# An antibody Fv against a Priestia minor capsid protein

Our target is a minor capsid protein from Priestia, or possibly one domain of it.

Here is its sequence: MSIQDFIKFLKSFVSTPLYPNAFPATAPKQSIMVEVGQGLGSRGSISDVTLTLTVRAEQMGKAESISKDVINKLDGLTDEPIGESGQIVLIKSQQLVPSYLGKSDSDNHYYMNNFRVLVND

We start from this antibody Fv: VH: QVQLRESGPGLVKPSQTLSLTCTVSGDLNSKIAASWNWIRQRPGRGLEWIGYISKRGFTFYNPSLRSRIAISLETAKNQLSLRLSSVSAADTAIYYCARVVSYLDGDDFYAYFDFWGQGTLVTVSS VL: DIQMTQSPSSLSASVGDRVTITCRASHNISNLLNWYQQKPGKAPKLLIYAADNLQSGVPSRFSGSGSRTDFTLTISSLQPEDFAAYYCQQSLNLPRTFGQGTRLEIK

A model of the two together, with the target as the first chain:
Amino acid sequence: MSIQDFIKFLKSFVSTPLYPNAFPATAPKQSIMVEVGQGLGSRGSISDVTLTLTVRAEQMGKAESISKDVINKLDGLTDEPIGESGQIVLIKSQQLVPSYLGKSDSDNHYYMNNFRVLVND
Amino acid sequence: QVQLRESGPGLVKPSQTLSLTCTVSGDLNSKIAASWNWIRQRPGRGLEWIGYISKRGFTFYNPSLRSRIAISLETAKNQLSLRLSSVSAADTAIYYCARVVSYLDGDDFYAYFDFWGQGTLVTVSS
Amino acid sequence: DIQMTQSPSSLSASVGDRVTITCRASHNISNLLNWYQQKPGKAPKLLIYAADNLQSGVPSRFSGSGSRTDFTLTISSLQPEDFAAYYCQQSLNLPRTFGQGTRLEIK
Repeated sequence: MSIQDFIKFLKSFVSTPLYPNAFPATAPKQSIMVEVGQGLGSRGSISDVTLTLTVRAEQMGKAESISKDVINKLDGLTDEPIGESGQIVLIKSQQLVPSYLGKSDSDNHYYMNNFRVLVND
Repeated sequence: QVQLRESGPGLVKPSQTLSLTCTVSGDLNSKIAASWNWIRQRPGRGLEWIGYISKRGFTFYNPSLRSRIAISLETAKNQLSLRLSSVSAADTAIYYCARVVSYLDGDDFYAYFDFWGQGTLVTVSS
Repeated sequence: DIQMTQSPSSLSASVGDRVTITCRASHNISNLLNWYQQKPGKAPKLLIYAADNLQSGVPSRFSGSGSRTDFTLTISSLQPEDFAAYYCQQSLNLPRTFGQGTRLEIK
């Protein structure tokens, strides 16, 4: 299961532009960085991974609003397709509210959400 | 509390389409991860999973029946439906709708059927 | 597909007996195995989830064990109300699959 598979999956739920691993220079001010990390290992064919979504926007209220919407849309998803033949078994938010990371020199505000994702590939 | 009830014709003629409705009531706004499933049980036989539909409307069907199944969700009426085409006597069964719930407790994952309808018998006969 | 094979298909036993029912998965399913009881004319009822967790309200004479591919359901001292059909079910993969069932009858 690649990060591109996760990006394609996330586009079904989130309209804000999504980018893997970094905010490229061409990214809109309002955008989301997606990172996939190791979780607690496998349960048979189920992989346990961490999905981190970092939301950026020029206004703190907007960044927070997008971040809360992401939690509401992803938390508790089950039995959804991903990739060619994969299945999202469960997505569980690790937070009730987004984590504020601060403001950049260019006045962008950043919020982070972590999810545990059980994926069967 | 979530409650499920199957309804539909008790008798269907061979080669016709079996149509069932499952009405879901109770706390439908629960935040628990859930999917809605159809299961059948032929006379004197075991449980056979037919398929499911997710909240977003994604379906997955048992490969053994896939070409004949259609499951749909009508959220305005709190109903899911099953259509099984080209039936024969082999499709005579009790049909159940059921909810699968999925959750994490710490690092442990759990998923099981927690609520079942009472079942409805469908007989395929001339 | 993950095939679930129960043994035995039927079993006769007396009240007070210790009964063991086994379930074998064709693939490693970790501990993702549930047990259900079904009495005649009724919908199935959850007994055990994730191999060895007893559902609330289920008597303590029921227990489950196993992991990966081999699982057991044990009834330590059979009661009259325990004569029913028993099914295992894997919760790892789609399609969702059940064992063929074990019918437990009075001897």

The site on the target takes in Ser12 and Phe13 in a helix, loop residues Arg43 to Ile46, a stretch from Gly76 to Pro81, and strand residues including Val89, Leu90, Arg116 and Leu118. Every structure and outcome here is computed, not measured.

Each step changes the baseline, meaning the best design so far. Binder residues carry VH or VL and are numbered sequentially along each chain, not by an antibody scheme. Residues without a chain label belong to the target.

## CDR-L1, CDR-H1 and CDR-H2

The summary for our first step, VL Ser30Arg, is a large setback in predicted binding. The serine rests against Arg43, and with arginine there, no reliable complex is modelled. Placing a long, positive side chain beside another is a plausible cause.

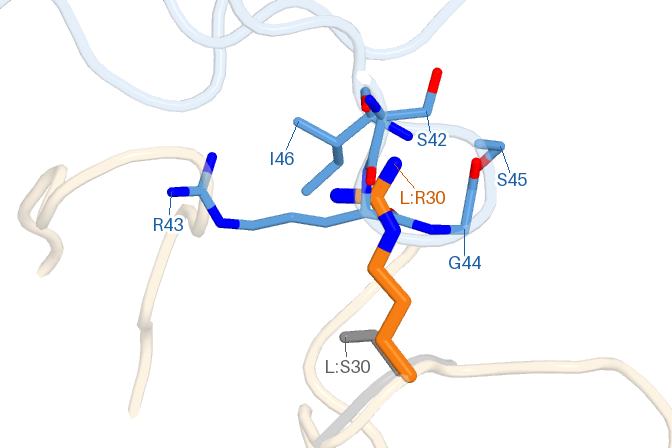
VL Ser30Arg near Arg43, with the variant laid onto the earlier design's pose; the old side chain is gray, the new one orange and target residues blue. Each close-up shows one of several predicted models, with close polar atoms joined by dashes; only those that persist from model to model count as bonds in the text.

After VH Ser35Tyr, the predicted affinity is much lower. The serine hydrogen-bonds to Asp79, while the variant finds no convincing way to dock. Tyrosine also has a hydroxyl, but carries it on a large ring that probably does not fit.

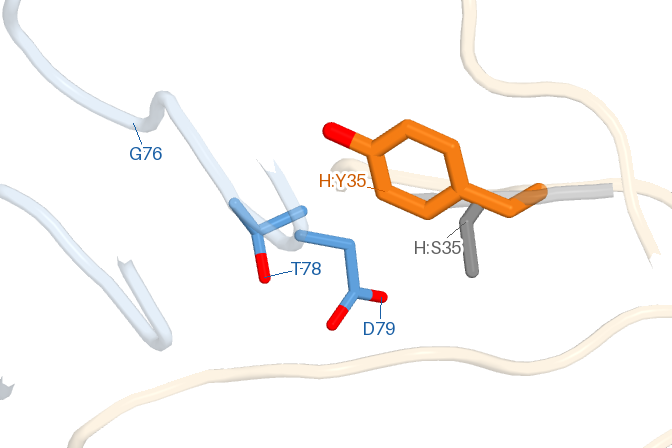
VH Ser35Tyr with the target's Gly76, Thr78 and Asp79.

Now we alter the binder by VH Arg56His, and its predicted grip loosens. The arginine lies against Phe13 and forms a salt bridge with Glu80. Histidine is shorter and mostly uncharged, so it may serve both partners less well, though the variant's placement is too uncertain to tell.

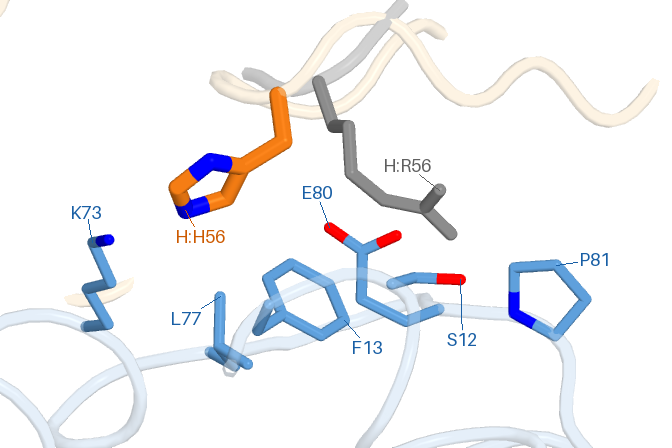
VH Arg56His with the target's Ser12, Phe13 and Glu80.

## CDR-H3

When we assess VH Tyr103Arg, the variant is predicted to bind far more strongly than the baseline. Both side chains only graze Leu90, and neighbouring VH Leu104 loses its own contact with that residue. The contacts do not explain the gain. We carry this change forward.

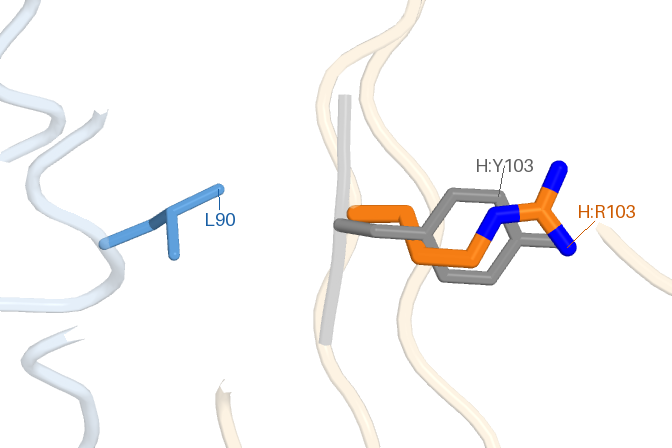
VH Tyr103Arg beside the target's Leu90.

For VH Ser102Asp, the computed verdict is a major setback. The serine hydrogen-bonds to Thr78, and the variant has no dependable docked structure. Aspartate cannot donate a hydrogen bond as serine can, and it brings negative charge toward Asp79. Either could be responsible.

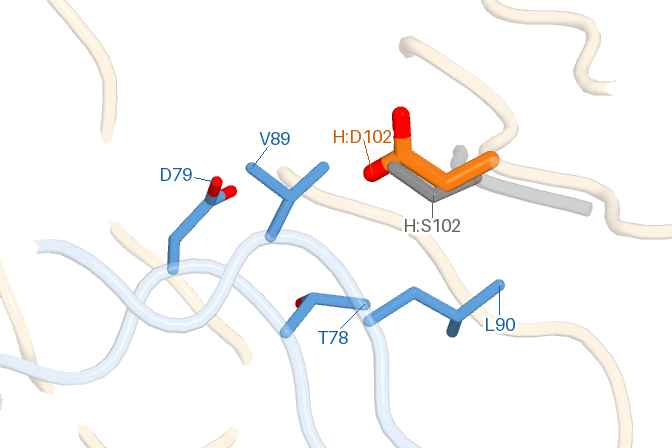
VH Ser102Asp with the target's Thr78, Asp79, Val89 and Leu90.

## Around target residues 76 to 81

After VH Arg56His, now on the baseline containing VH Arg103, the predicted affinity is lower. In this baseline the arginine sits against Phe13 and Glu80, and its backbone hydrogen-bonds to Glu80. Histidine touches both and also hydrogen-bonds to Glu80. With such similar contacts, I would suspect the loss of charge or reach.

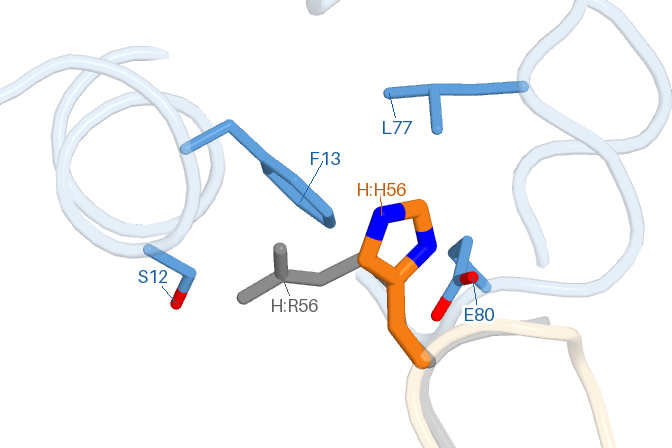
VH Arg56His with the target's Phe13, Leu77 and Glu80.

We change the binder by VL Arg96Phe, and its modelled hold weakens sharply. The arginine forms a salt bridge with Asp79, and without it no trustworthy complex emerges. A nonpolar ring cannot balance a carboxylate, so burying Asp79 presumably becomes costly.

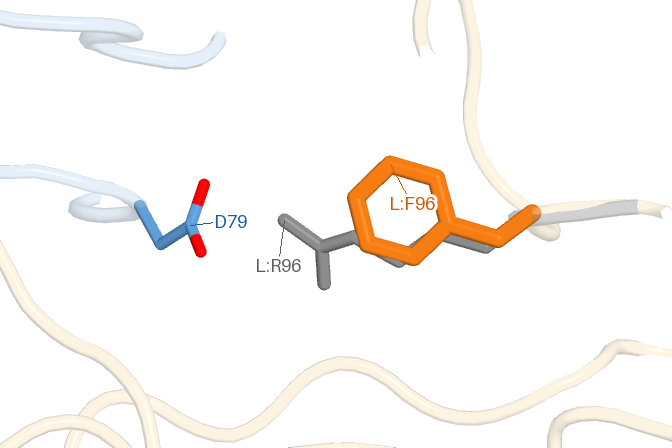
VL Arg96Phe near the target's Asp79, with the variant laid onto the earlier design's pose.

Next comes VH Ala33Thr, a variant expected to bind far less strongly than the baseline. The alanine nestles against Gly76 and Thr78, whereas the variant cannot be placed with confidence. Glycine lets a partner come very close to the backbone, and threonine's branch probably needs more room than there is.

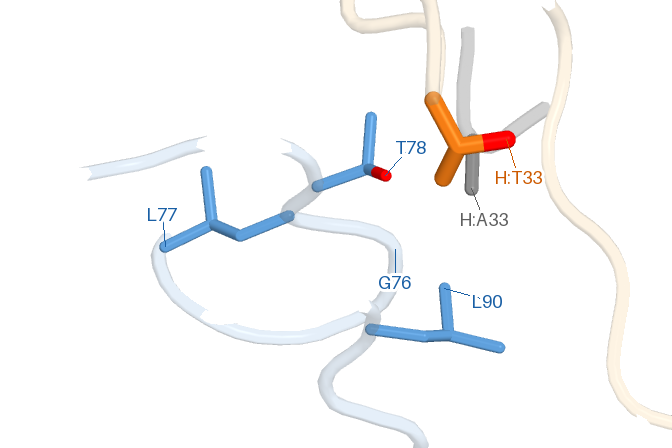
VH Ala33Thr with the target's Gly76, Leu77 and Thr78.

The summary for VH Arg56Ile is a large predicted setback. Isoleucine still touches Phe13 and Glu80, but the backbone hydrogen bond to Glu80 goes. Farther off, VH Phe109 leaves Arg43, and VL Asn93 loses its hydrogen bond to Ser45. The order here is arginine, histidine, then isoleucine, which suggests that polarity, ideally positive charge, matters beside Glu80.

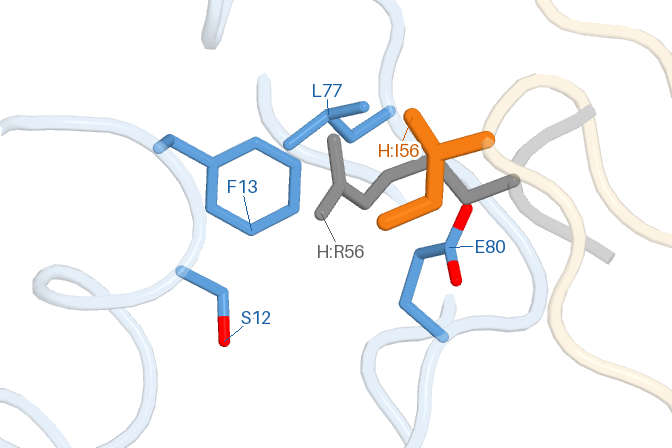
VH Arg56Ile with the target's Ser12, Phe13 and Glu80.

After VH Phe58Tyr, the computed affinity is higher. Either ring lies against Pro81, a common pairing for aromatic side chains. The new contact comes from nearby VH Arg56, which now hydrogen-bonds to the backbone of Ser12. The added hydroxyl may therefore help indirectly, by settling the loop. VH Tyr58 joins the baseline.

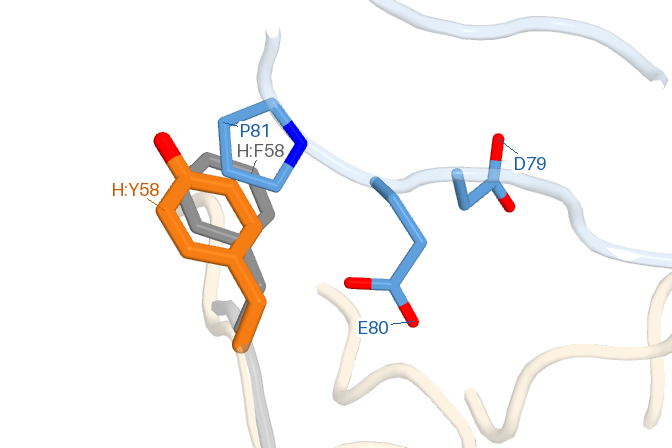
VH Phe58Tyr with the target's Asp79, Glu80 and Pro81.

## CDR-H3 and CDR-H2

We alter the binder by VH Leu104Tyr, and the predicted grip is greatly loosened. Leucine leans on Arg116, while tyrosine also reaches Leu90, Lys92 and Leu118, and VH Arg56 regains its backbone hydrogen bond to Glu80. But VH Asp107 loses its backbone hydrogen bond to Arg43, and VH Phe109 comes away from Arg43 too. The ring seems to win its contacts by displacing the rest of the loop, so touching more of the target is not enough.

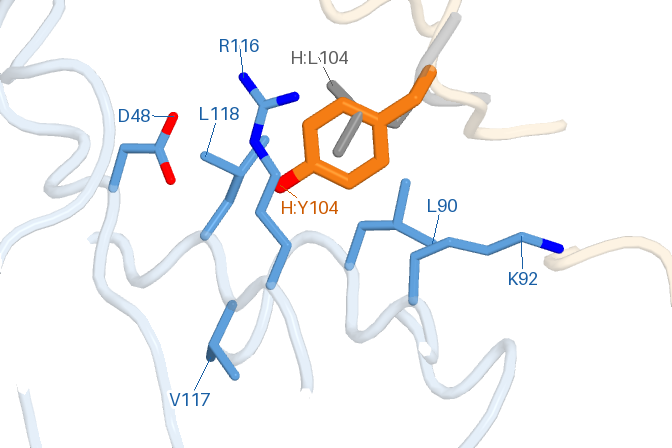
VH Leu104Tyr with the target's Leu90, Lys92, Arg116 and Leu118.

Assessed for binding, VH Tyr58Lys is predicted to be weaker than the baseline. Lysine still meets Pro81, but the bond from VH Arg56 to Ser12 disappears. A flexible chain probably supports this corner less well than tyrosine's flat ring.

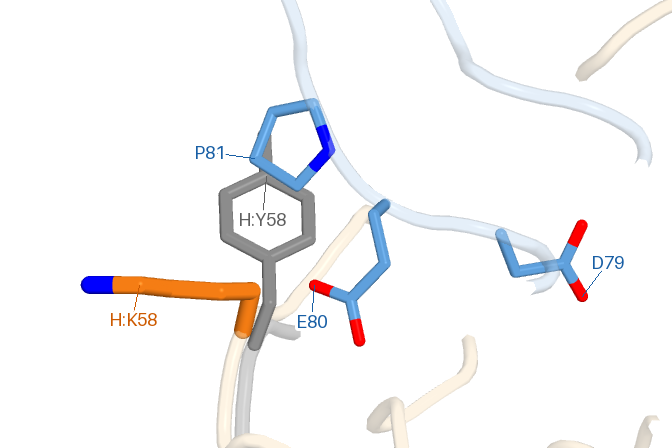
VH Tyr58Lys with the target's Asp79, Glu80 and Pro81.

For VH Ala111Ser, the computed result is an improvement. Neither residue has a lasting contact with the target. VH Arg56 recovers its backbone hydrogen bond to Glu80, but it did that with VH Leu104Tyr as well, so this is hardly a full explanation. An effect on the shape of CDR-H3 is one possibility. We keep VH Ser111.

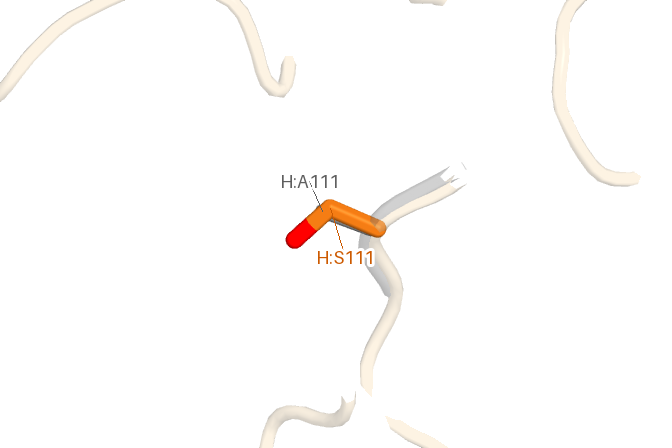
VH Ala111Ser, with no target residue close enough to be drawn.

After VH Tyr52Lys, the expected affinity is much lower. Tyrosine lies against Asp79 and hydrogen-bonds to its backbone. Lysine keeps the contact but trades that bond for a salt bridge. Around it, VH Tyr58 picks up Glu80 and VH Phe60 picks up Asp79, while VH Ser35 stops pressing on Asp79 and VH Arg56 loses its backbone bond to Glu80. Since VL Arg96 already pairs with Asp79, another charge may be worth less than tyrosine's fit.

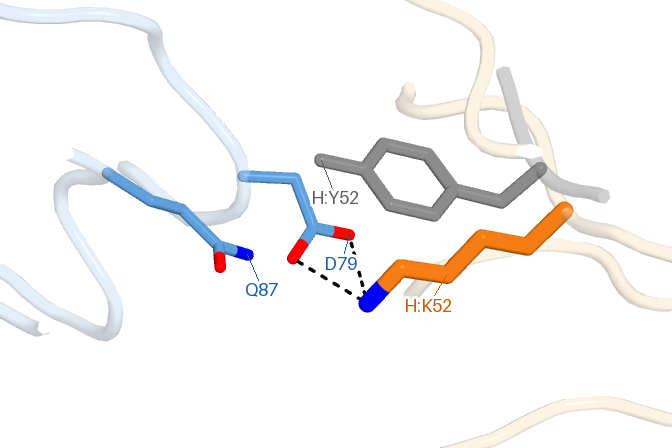
VH Tyr52Lys with the target's Asp79 and Gln87.

## CDR-L2 and CDR-L1

We change the binder by VL Gln55Glu, and its predicted grip stays about as it was. Neither side chain steadily touches the target, which may be why the new charge matters so little. VL Leu92 gains a contact with Gly44, to no evident benefit. The baseline stands.

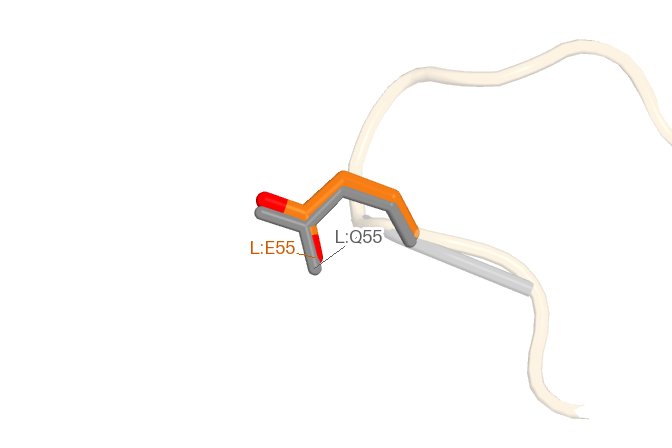
VL Gln55Glu, with no target residue close enough to be drawn.

With VL Ser30Asp, the variant is modelled to bind about as strongly as the baseline. The serine by now has no persistent target contact, and aspartate merely brushes Arg43. So while arginine here looked costly, the opposite charge earns nothing, perhaps because it never forms a salt bridge. We keep the serine.

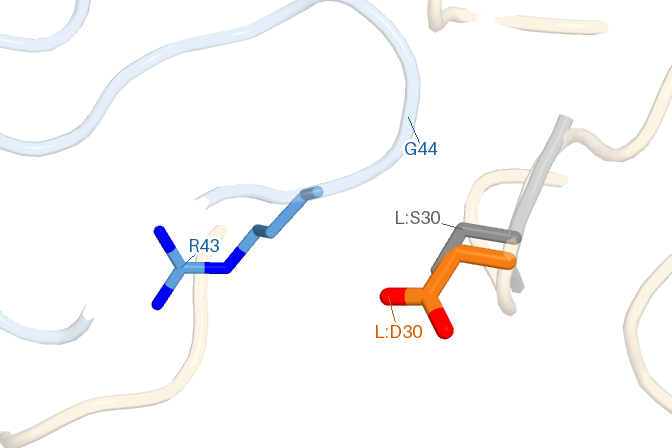
VL Ser30Asp with the target's Arg43 and Gly44.

## What this target wants

The best design overall carries VH Phe58Tyr + VH Tyr103Arg + VH Ala111Ser. Its modelled interface is confident, and it is predicted to bind far better than our starting point.

Here is its sequence: VH: QVQLRESGPGLVKPSQTLSLTCTVSGDLNSKIAASWNWIRQRPGRGLEWIGYISKRGYTFYNPSLRSRIAISLETAKNQLSLRLSSVSAADTAIYYCARVVSRLDGDDFYSYFDFWGQGTLVTVSS VL: DIQMTQSPSSLSASVGDRVTITCRASHNISNLLNWYQQKPGKAPKLLIYAADNLQSGVPSRFSGSGSRTDFTLTISSLQPEDFAAYYCQQSLNLPRTFGQGTRLEIK

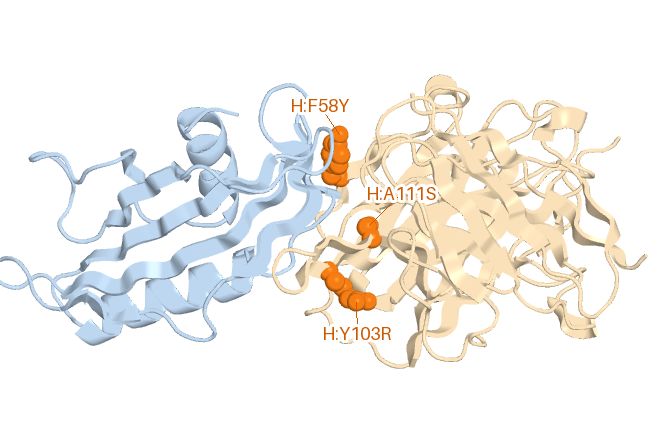
The whole final complex, with the target pale blue, the binder pale orange and side chains that differ from the start as orange spheres.

The predictions favor a close, polar fit around Thr78 and Asp79. That means alanine at VH 33, serines at VH 35 and VH 102, tyrosine at VH 52, and arginine at VL 96 to balance Asp79. Next door, they favor arginine at VH 56 between Phe13 and Glu80, and tyrosine at VH 58 against Pro81. In CDR-H3, they prefer leucine at VH 104, arginine at VH 103 and serine at VH 111, the latter two for reasons that direct contacts do not reveal.

Other contacts persist from start to finish, although we never test them. VH Asp107 pairs with Arg116, and VH Phe109 covers Val89, Leu90 and Leu118. VH Ser54 hydrogen-bonds to Glu80, while VL Leu92 and VL Asn93 hydrogen-bond to Asn120.

What the predictions advise against is extra bulk at VH 33, VH 35 or VH 104, negative charge at VH 102, and arginine at VL 30 near Arg43. They also discourage giving up the arginines that face Asp79 and Glu80, or trading the tyrosines at VH 52 and VH 58 for lysine, even where that offers a new salt bridge.